# Substitutions in an antibody Fv against a single-stranded DNA-binding protein

Our target was the single-stranded DNA-binding protein from Burkholderiales.

Target sequence: MSQENTVGAQKPVSLKPMQVMVRGRIEQIRSFDGTRYTRIITPAPDAYSRPQVVEVRAKQKLGEKGDEVTVVCSLGGYQRKPYQFKNKDTGEVETIVPVDHVLDVVEA

Starting Fv, with each chain numbered sequentially: VH: QVQLVQSGAEVKKPGASVKVSCKASGYTFTSQPIEWVRQAPRQGLEWMGEIYFSVVLARLNQKFKDRVTMTRDTSTSTVYMELSSLRSEDTAVYYCARFRFSKSGAYWGQGTLVTVSS VL: DIVMTQTPLSLSVTPGQPASISCRSSQSLLYSGYATSLYWYLHKPGQPPQLLIYEASNLASGVPDRFSGSGSGTDFTLKISRVEAEDVGVYYCMQSLTLPPTFGGGTKVEIK

Structure prediction before any mutation:
């Protein structure tokens, strides 16, 4: 029996939590350690905004430089090493825990 | 070499349903959607919707929303478009395609003629 | 929906002569810093559509350089510098900026 995904006959079509759709034009592709990092410039949401640039990760090539693509990604994130600084206004030492966000293309 | 191969022509009566298949081969395509487009006799091209392999997601033209079901089978690299409650106006050639790869070119199936007649 | 309007509806061209097809969109297909989402297809009898031009002006792989596209915003043009017998068919512009993607009504090109 084939693995057809027939939930609601595609009626309720929605992304799962933490999934995002990324649409844009491929500006650069680089490969490192079996992973392709694709930089995508996305359209500006309006005339008063700038285009966004995002990087998505995949094992497979998504297209060539100059191609317009639409992909579904999982949004993830990693905590980096905490660092401390002294708030000059209060004199208190504050701890900052940076988070790096990642977009992993959902591949079958 | 990317190929999209569709199921064969069908003849249906009004009120029936048709399910057209589209098998992709020659590359990994799970990150990009497959589009469905039709052309009725002496008419232009009309987009019906798109379906993704990697997630359960389809985006449909509102004109067809209540009559079109799109499904996919990742194990066979095949997508399906089912159109229900057929009318004579649904007589058309139905294409599957990947037409959002601008520089890499677009890939179209060979087309499936669906004829609806009493 | 973005309406795409093509002119002329048909062209009859002497072999070796140029041809020009216009496409107008009901709203701009250009976003700042983003490529124009305008595509040209050729649909030959008995064959699926073939991509000719992507992003208004870029020649698709394997397409002869006698084809060219130009324009921005709402006005676009496809030109064939020297029409050949294999160029016969119906030409469509398409926008993919917003859902649904929409096609022009087509321009039939024939050889005299």
């Amino acid at each position: 029996m084939s693995q057809e995904n027939t939930v609601g006959a595609q009626k309720p079509v929605s992304l799962k939590p933490m999934q995002v759709m990324v649409r844009g034009r491929i500006e650069q592709i680089r490969s490192f350690d079996g992973t392709r990092y694709t930089r995508i410039i996305t359209p500006a949401p309006d005339a008063y905004s700038r285009p966004q640039v995002v990087e998505v990760r995949a094992k497979q090539k998504l297209g060539e430089k100059g191609d317009e693509v639409t992909v579904v990604c999982s949004l993830g994130g990693y905590q980096r090493k905490p660092y401390q600084f002294k708030n000059k206004d209060t004199g208190e030492v504050e701890t900052i825990v940076p988070v790096d966000h990642v977009l992993d293309v959902v591949e079958a | 070499q990317v190929q999209l191969v569709q199921s064969g022509a069908e003849v249906k009566k009004p009120g029936a349903s048709v399910k057209v298949s589209c098998k992709a081969s020659g590359y990994t395509f799970t990150s990009q959607p497959i589009e469905w487009v039709r052309q009725a006799p002496r008419q232009g091209l009309e987009w019906m919707g798109e379906i993704y392999f990697s997630v359960v997601l389809a985006r449909l033209n509102q004109k067809f929303k209540d009559r079109v079901t799109m499904t996919r089978d990742t194990s066979t690299s095949t997508v399906y478009m089912e159109l229900s409650s057929l009318r004579s106006e649904d007589t058309a050639v139905y294409y599957c395609a990947r037409f959002r790869f601008s520089k890499s070119g677009a890939y179209w199936g060979q087309g499936t003629l669906v004829t609806v007649s009493s | 929906d973005i309406v795409m309007t093509q002119t002329p509806l048909s062209l009859s061209v002497t072999p070796g002569q140029p041809a020009s097809i216009s496409c107008r969109s009901s709203q701009s297909l250009l976003y700042s810093g983003y490529a124009t989402s305008l595509y040209w297809y050729l649909h030959k009898p008995g064959q699926p559509p073939q991509l000719l031009i992507y992003e208004a002006s870029n020649l698709a792989s394997g397409v002869p350089d006698r084809f060219s596209g130009s324009g921005s915003g709402t006005d676009f043009t496809l030109k064939i510098s020297r029409v050949e017998a294999e160029d016969v068919g119906v030409y469509y512009c398409m926008q993919s900026l917003t859902l649904p993607p929409t096609f022009g009504g087509g321009t039939k090109v024939e050889i005299k």

Every structure and every change in binding described here was predicted by computer, and none was measured in the lab.

## Heavy-chain Thr30 to Ile, Gln32 to Tyr and Ser54 to Asn

The first round changed heavy-chain Thr30 to Ile and Gln32 to Tyr in CDR-H1, and Ser54 to Asn in CDR-H2. The predicted effect was positive, and this became the current lead.

Where threonine had grazed target Gln60, isoleucine packed against both Gln60 and Leu62. The glutamine's hydrogen bond to the backbone of target Thr70 gave way to one from tyrosine to Asp67. Asparagine kept the serine's bond to the backbone of target Val106 and added another to that of Val72. Each change looked useful, but we cannot divide the credit.

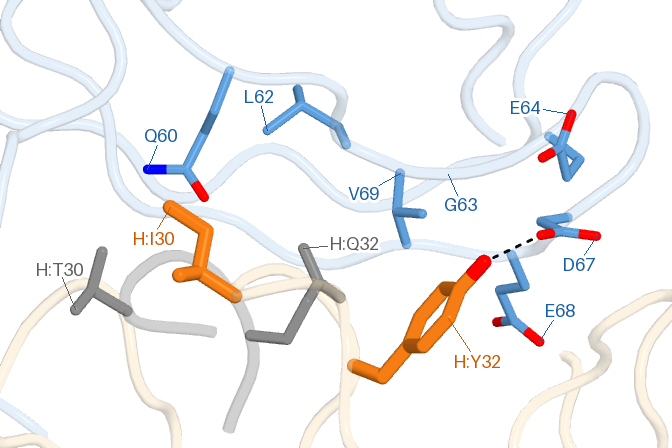
Heavy-chain Gln32 to Tyr and Thr30 to Ile, with old side chains gray, new ones orange, and target residues including Gln60, Leu62 and Asp67 blue. These views use one predicted model apiece and draw its polar contacts as dashes; the description keeps to bonds found in a majority of the models.

## Heavy-chain Tyr52 to His

Next came heavy-chain Tyr52 to His in CDR-H2, which was expected to hurt and was dropped. Tyrosine had rested against target Met21 and Thr70, whereas the variant could not be placed reliably. My inference is that histidine was too polar for that patch.

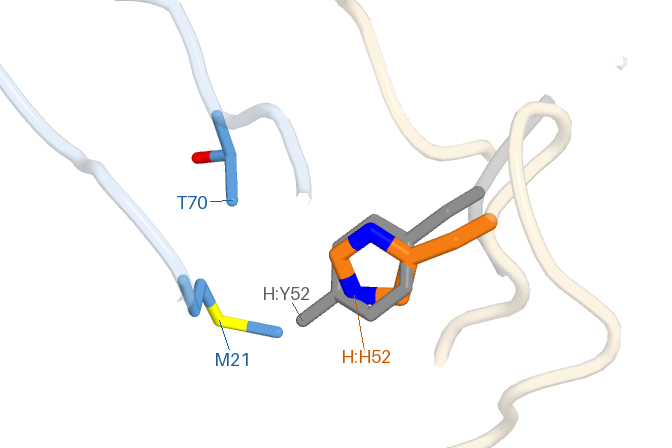
Heavy-chain Tyr52 to His beside target Met21 and Thr70.

## Heavy-chain Leu57 to Val and Arg59 to Phe, light-chain Tyr34 to Gln

This round combined heavy-chain Leu57 to Val and Arg59 to Phe in CDR-H2 with light-chain Tyr34 to Gln in CDR-L1. The modelled interface deteriorated, so the current lead stayed.

Leucine had contacted target Val13 and Met21, arginine had touched Val13, and tyrosine had covered Arg25, Ile41 and Pro43. Losing that broad ring may have mattered, but with no dependable model of the new complex, the cause remained open.

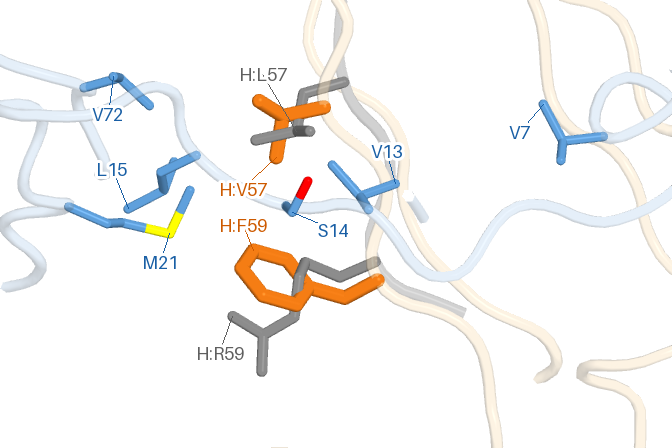
Heavy-chain Leu57 to Val and Arg59 to Phe near target Val13, Leu15 and Met21.

## Light-chain Leu99 to Asp

In CDR-L3, light-chain Leu99 to Asp was expected to help, and it was carried forward. Leucine had hardly reached target Arg23, while aspartate formed a salt bridge with it. Notice that heavy-chain Glu50 also gained a salt bridge to that arginine. Pairing its positive charge with carboxylates probably explained the gain.

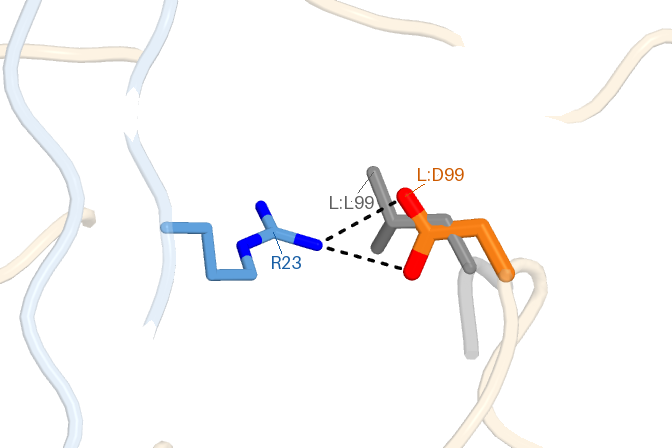
Light-chain Leu99 to Asp with target Arg23.

## Heavy-chain Phe101 to Tyr

Changing heavy-chain Phe101 to Tyr in CDR-H3 had an essentially neutral predicted effect, and the current lead kept phenylalanine. Both rings lay against target Arg25 and Gly66, and both residues bonded to Glu68 backbone to backbone. Tyrosine also reached target Asp67, with no evident benefit.

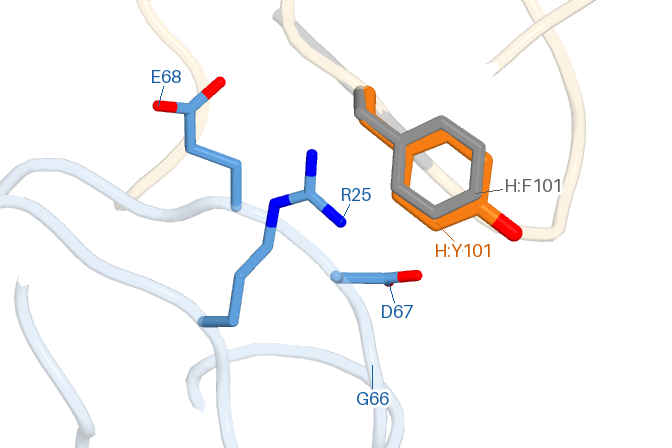
Heavy-chain Phe101 to Tyr among target Arg25, Gly66, Asp67 and Glu68.

## Heavy-chain Asn54 to Ile

Back in CDR-H2, heavy-chain Asn54 to Ile had a strongly negative predicted effect and was rejected. Asparagine had hydrogen-bonded to the backbone of target Val72 and Val106. An isoleucine side chain cannot do that, which may be why no convincing binding arrangement emerged.

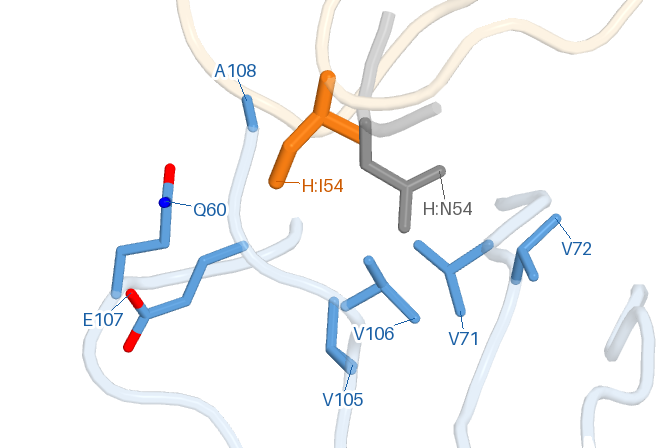
Heavy-chain Asn54 to Ile, overlaid on the earlier design's pose, near target Val71, Val72 and Val106.

## Heavy-chain Ser102 to Arg

With heavy-chain Ser102 to Arg in CDR-H3, the modelled interface deteriorated, and serine stayed. You might expect arginine to pair with target Asp67, but it only brushed the residue that serine had hydrogen-bonded. The neighbouring heavy-chain Lys103 also lost its backbone bond to that aspartate. Here, fit apparently mattered more than opposite charge.

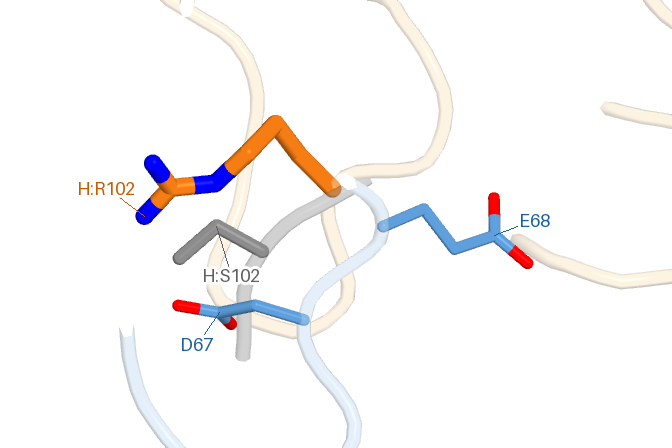
Heavy-chain Ser102 to Arg beside target Asp67 and Glu68.

## Heavy-chain Leu57 to Val

Heavy-chain Leu57 to Val then returned alone, leaving the modelled interface about as good as before. It was not kept. The shorter side chain loosened the packing on target Ser14 and Leu15, while heavy-chain Tyr52 gained a hydrogen bond to target Arg23. So valine alone probably did not explain the earlier setback that included it.

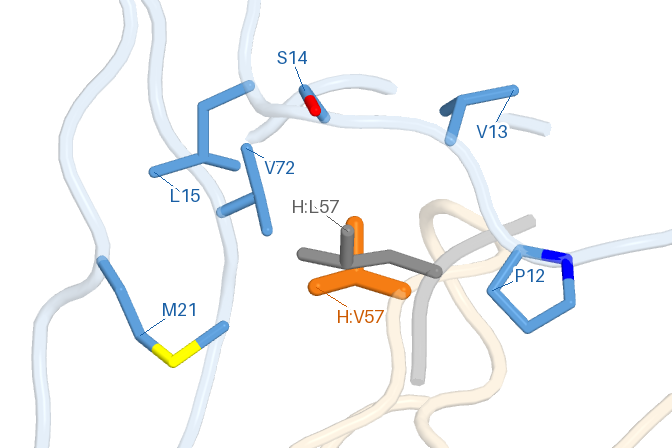
Heavy-chain Leu57 to Val near target Pro12, Val13, Ser14, Leu15 and Met21.

## Heavy-chain Arg59 to Glu and Arg100 to Trp, light-chain Ser37 to Glu

The next round made heavy-chain Arg59 to Glu in CDR-H2, heavy-chain Arg100 to Trp in CDR-H3 and light-chain Ser37 to Glu in CDR-L1. Together they were expected to hurt badly, and all were discarded.

Both arginines had sat near the like charge of target Arg23, and the serine had hydrogen-bonded to target Arg25. On charge alone the changes looked attractive, yet the Fv could no longer be positioned with confidence. Tryptophan's bulk is one suspect, but the contacts did not settle it.

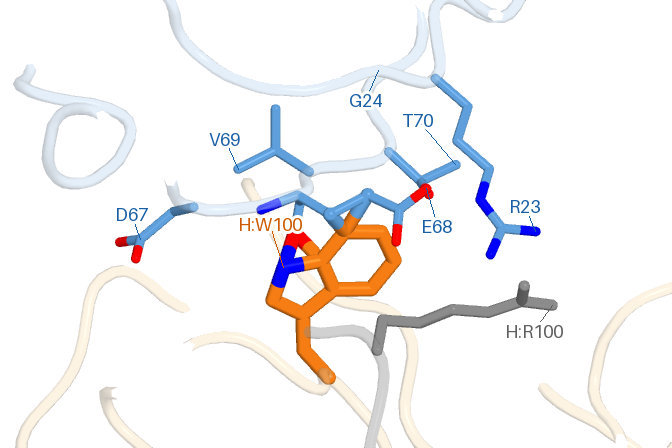
Heavy-chain Arg100 to Trp near target Arg23, Glu68 and Thr70.

## Light-chain Ser32 to Ile

Light-chain Ser32 to Ile, in CDR-L1, made little predicted difference and was left behind. Either side chain only skimmed target Pro51, so the added hydrocarbon seemingly found little to bury against.

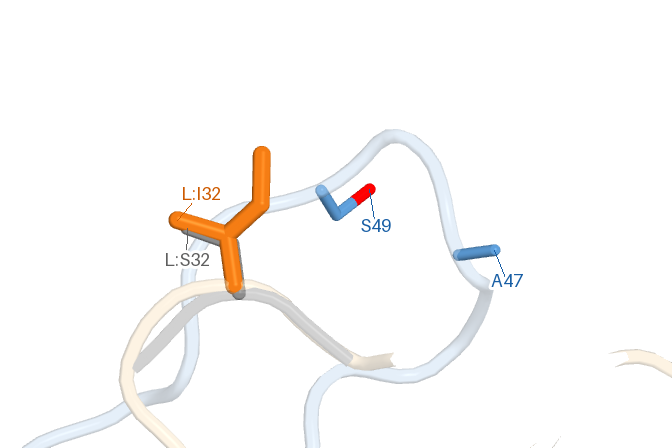
Light-chain Ser32 to Ile with target Ala47 and Ser49.

## Light-chain Ser32 to Pro

What about light-chain Ser32 to Pro? The predicted effect was again neutral, and the current lead stood. Proline made only glancing contact with target Ala47 and Pro51, consistent with a tolerant position at the rim.

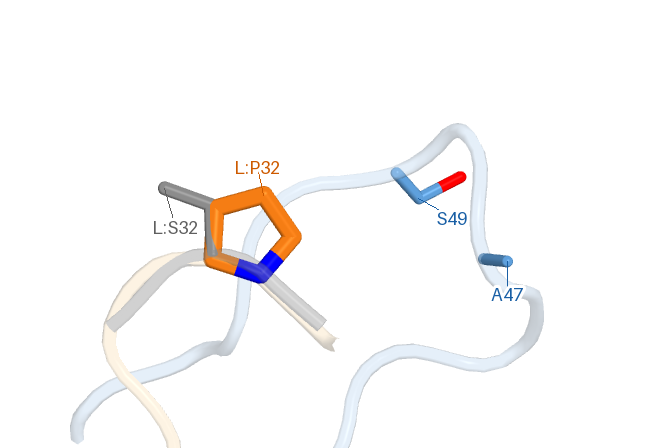
Light-chain Ser32 to Pro with target Ala47 and Ser49.

## Heavy-chain Asn54 to Phe

With heavy-chain Asn54 to Phe, the modelled interface deteriorated sharply, and asparagine was retained. No trustworthy complex was predicted. Like isoleucine, phenylalanine had no side-chain group to bond with the backbone of target Val72 and Val106. Two different hydrophobic shapes had now fared alike, pointing to a need for hydrogen bonding.

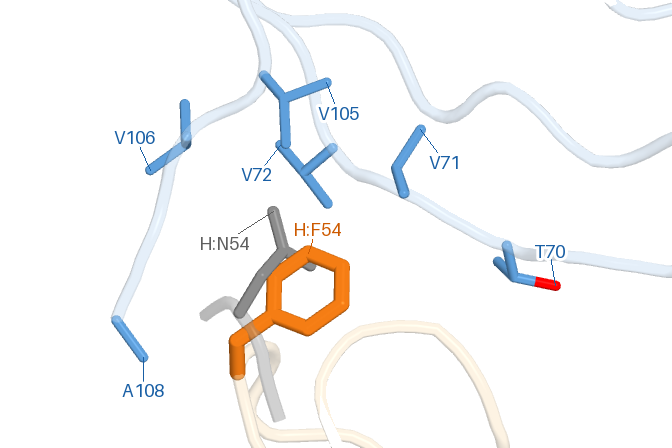
Heavy-chain Asn54 to Phe near target Val71, Val72, Val105 and Val106.

## Heavy-chain Lys103 to Arg

Heavy-chain Lys103 to Arg, in CDR-H3, had a negative predicted effect and was set aside. Arginine preserved the backbone bond to target Asp67 and added a hydrogen bond to the backbone of Lys65. Elsewhere, however, heavy-chain Phe29 came away from target Lys61, Leu62 and Gly63. That loss may have outweighed the local gain.

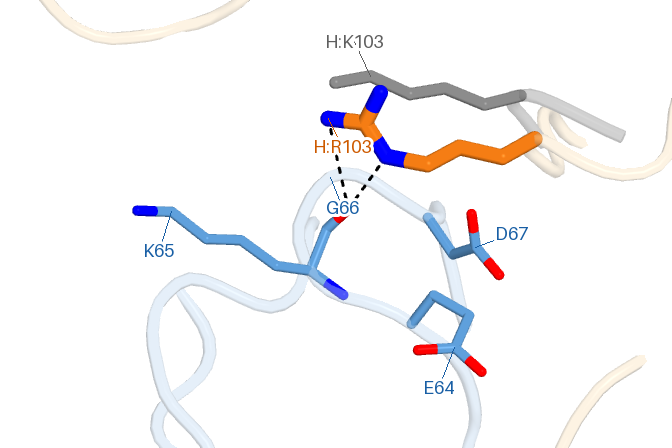
Heavy-chain Lys103 to Arg beside target Glu64, Lys65, Gly66 and Asp67.

## Light-chain Tyr31 to Phe

After light-chain Tyr31 to Phe in CDR-L1, the modelled interface improved, and the variant became the current lead. Tyrosine had touched target Pro43, Ala44, Asp46 and Ala47, of which phenylalanine kept only Ala44 and Asp46.

Meanwhile, light-chain Tyr34 gained a hydrogen bond to target Glu68, and heavy-chain Tyr32 gained one to the backbone of target Glu64. Removing the hydroxyl perhaps let the loops settle more favorably.

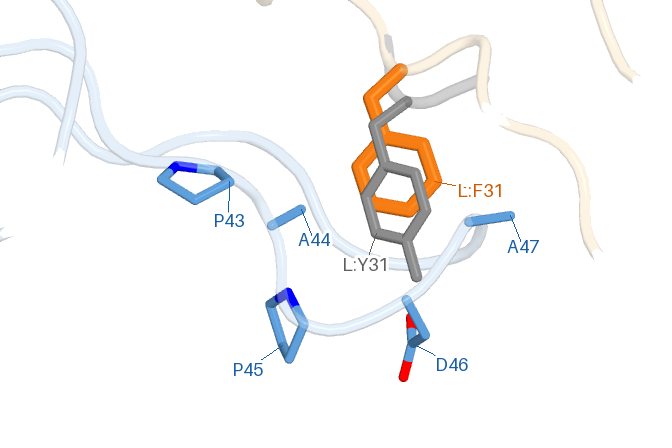
Light-chain Tyr31 to Phe along target Pro43 through Ala47.

## Heavy-chain Thr28 to Asn and Phe101 to Tyr, light-chain Ala35 to Ile

Here heavy-chain Thr28 to Asn in CDR-H1 came with heavy-chain Phe101 to Tyr and light-chain Ala35 to Ile in CDR-L1. The combination was expected to hurt and was not adopted.

Unlike threonine, asparagine hydrogen-bonded to target Gln60 and the Lys61 backbone. Tyrosine again reached target Asp67, while isoleucine, like alanine, scarcely met target Arg25. But the Fv shifted, and heavy-chain Phe29 again lost its hold on target Lys61 through Gly63, a plausible cost that no single substitution could be blamed for.

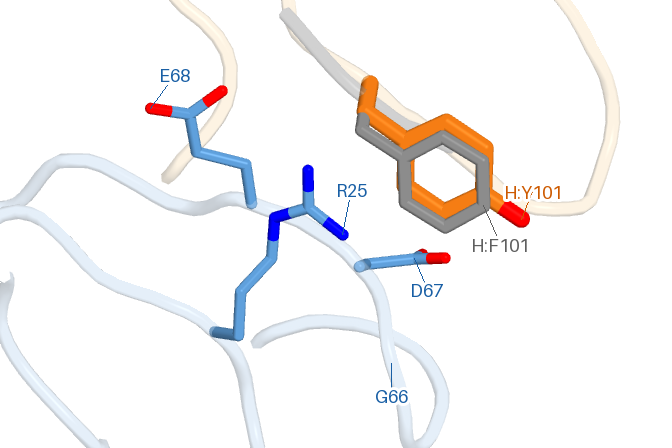
Heavy-chain Phe101 to Tyr with target Arg25, Gly66, Asp67 and Glu68.

## Heavy-chain Ile30 to Thr and Tyr52 to Ile, light-chain Tyr34 to Ser

This round reverted heavy-chain Ile30 to Thr and added heavy-chain Tyr52 to Ile and light-chain Tyr34 to Ser. The predicted effect was negative, leaving the current lead in place.

Threonine lost the packing on target Gln60. Serine gave up the tyrosine's contacts with target Arg25 and Ile41 through Pro43, along with its bond to Glu68. The Fv shifted and heavy-chain Phe29 lost its packing. Since heavy-chain Ile52 still met target Met21 and Thr70, I would suspect the other two substitutions, though neither was tested alone.

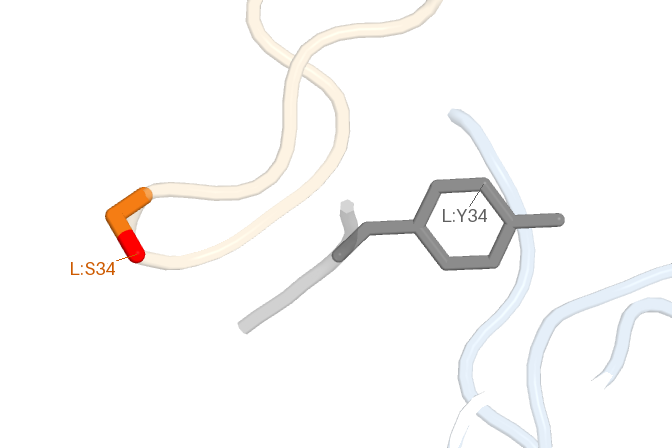
Light-chain Tyr34 to Ser, with the old binder overlaid on the new pose and no target residue close enough to draw.

## Heavy-chain Tyr52 to Ile, Val56 to Gly and Phe101 to Tyr

Heavy-chain Tyr52 to Ile and Val56 to Gly, both in CDR-H2, were combined with heavy-chain Phe101 to Tyr. The modelled interface improved, and all three were kept.

Isoleucine held on to target Met21 and Thr70 and added Val71. Glycine gave up the valine's contact with target Val7, while neighbouring heavy-chain Leu57 gained packing on target Val72. The new tyrosine reached target Asp67 as before, although heavy-chain Tyr32 lost some contacts. Because Phe101 to Tyr had been neutral alone, a repacked, more flexible CDR-H2 is a plausible but unproven explanation.

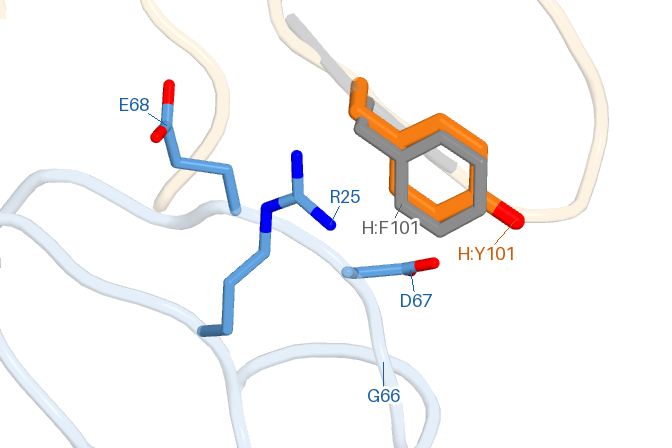
Heavy-chain Phe101 to Tyr against target Arg25, Gly66, Asp67 and Glu68.

## The resulting design and what the predictions favor

That round gave the best design, with a confidently modelled interface predicted to be far better than the starting one. It carried heavy-chain Ile30, Tyr32, Ile52, Asn54, Gly56 and Tyr101, plus light-chain Phe31 and Asp99.

Final Fv sequence: VH: QVQLVQSGAEVKKPGASVKVSCKASGYTFISYPIEWVRQAPRQGLEWMGEIIFNVGLARLNQKFKDRVTMTRDTSTSTVYMELSSLRSEDTAVYYCARFRYSKSGAYWGQGTLVTVSS VL: DIVMTQTPLSLSVTPGQPASISCRSSQSLLFSGYATSLYWYLHKPGQPPQLLIYEASNLASGVPDRFSGSGSGTDFTLKISRVEAEDVGVYYCMQSLTDPPTFGGGTKVEIK

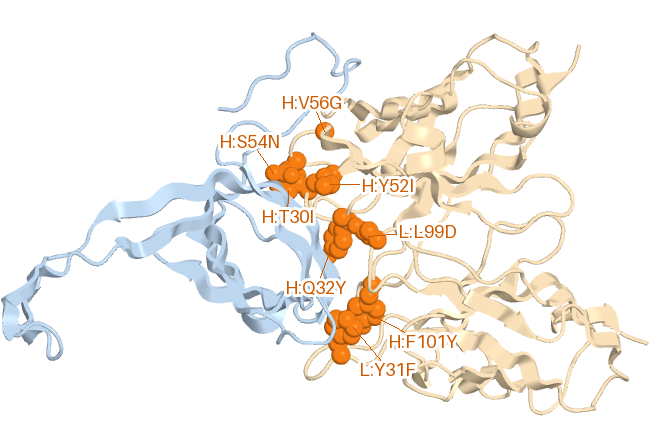
The whole final complex, with the target pale blue, the binder pale orange and side chains that differ from the start as orange spheres.

So what does this target want? The predictions favored well-placed polar groups: heavy-chain Asn54 against the backbone of target Val72 and Val106, acids at light-chain 99 and heavy-chain 50 for target Arg23, and a small residue at heavy-chain 102 beside target Asp67.

Around these, they favored rings and nonpolar packing: heavy-chain Phe29 on target Lys61 through Gly63, light-chain Tyr34 across target Arg25 and Ile41 through Pro43, light-chain Phe31 on target Ala44, and tyrosine or isoleucine at heavy-chain 52 on target Met21 and Thr70. Light-chain 32 offered little to gain.

They argued against hydrophobic replacements at heavy-chain 54, histidine at heavy-chain 52, and arginine at heavy-chain 102 or 103. More tentatively, they disfavored shrinking light-chain Tyr34, or gaining a local hydrogen bond at the expense of heavy-chain Phe29's packing.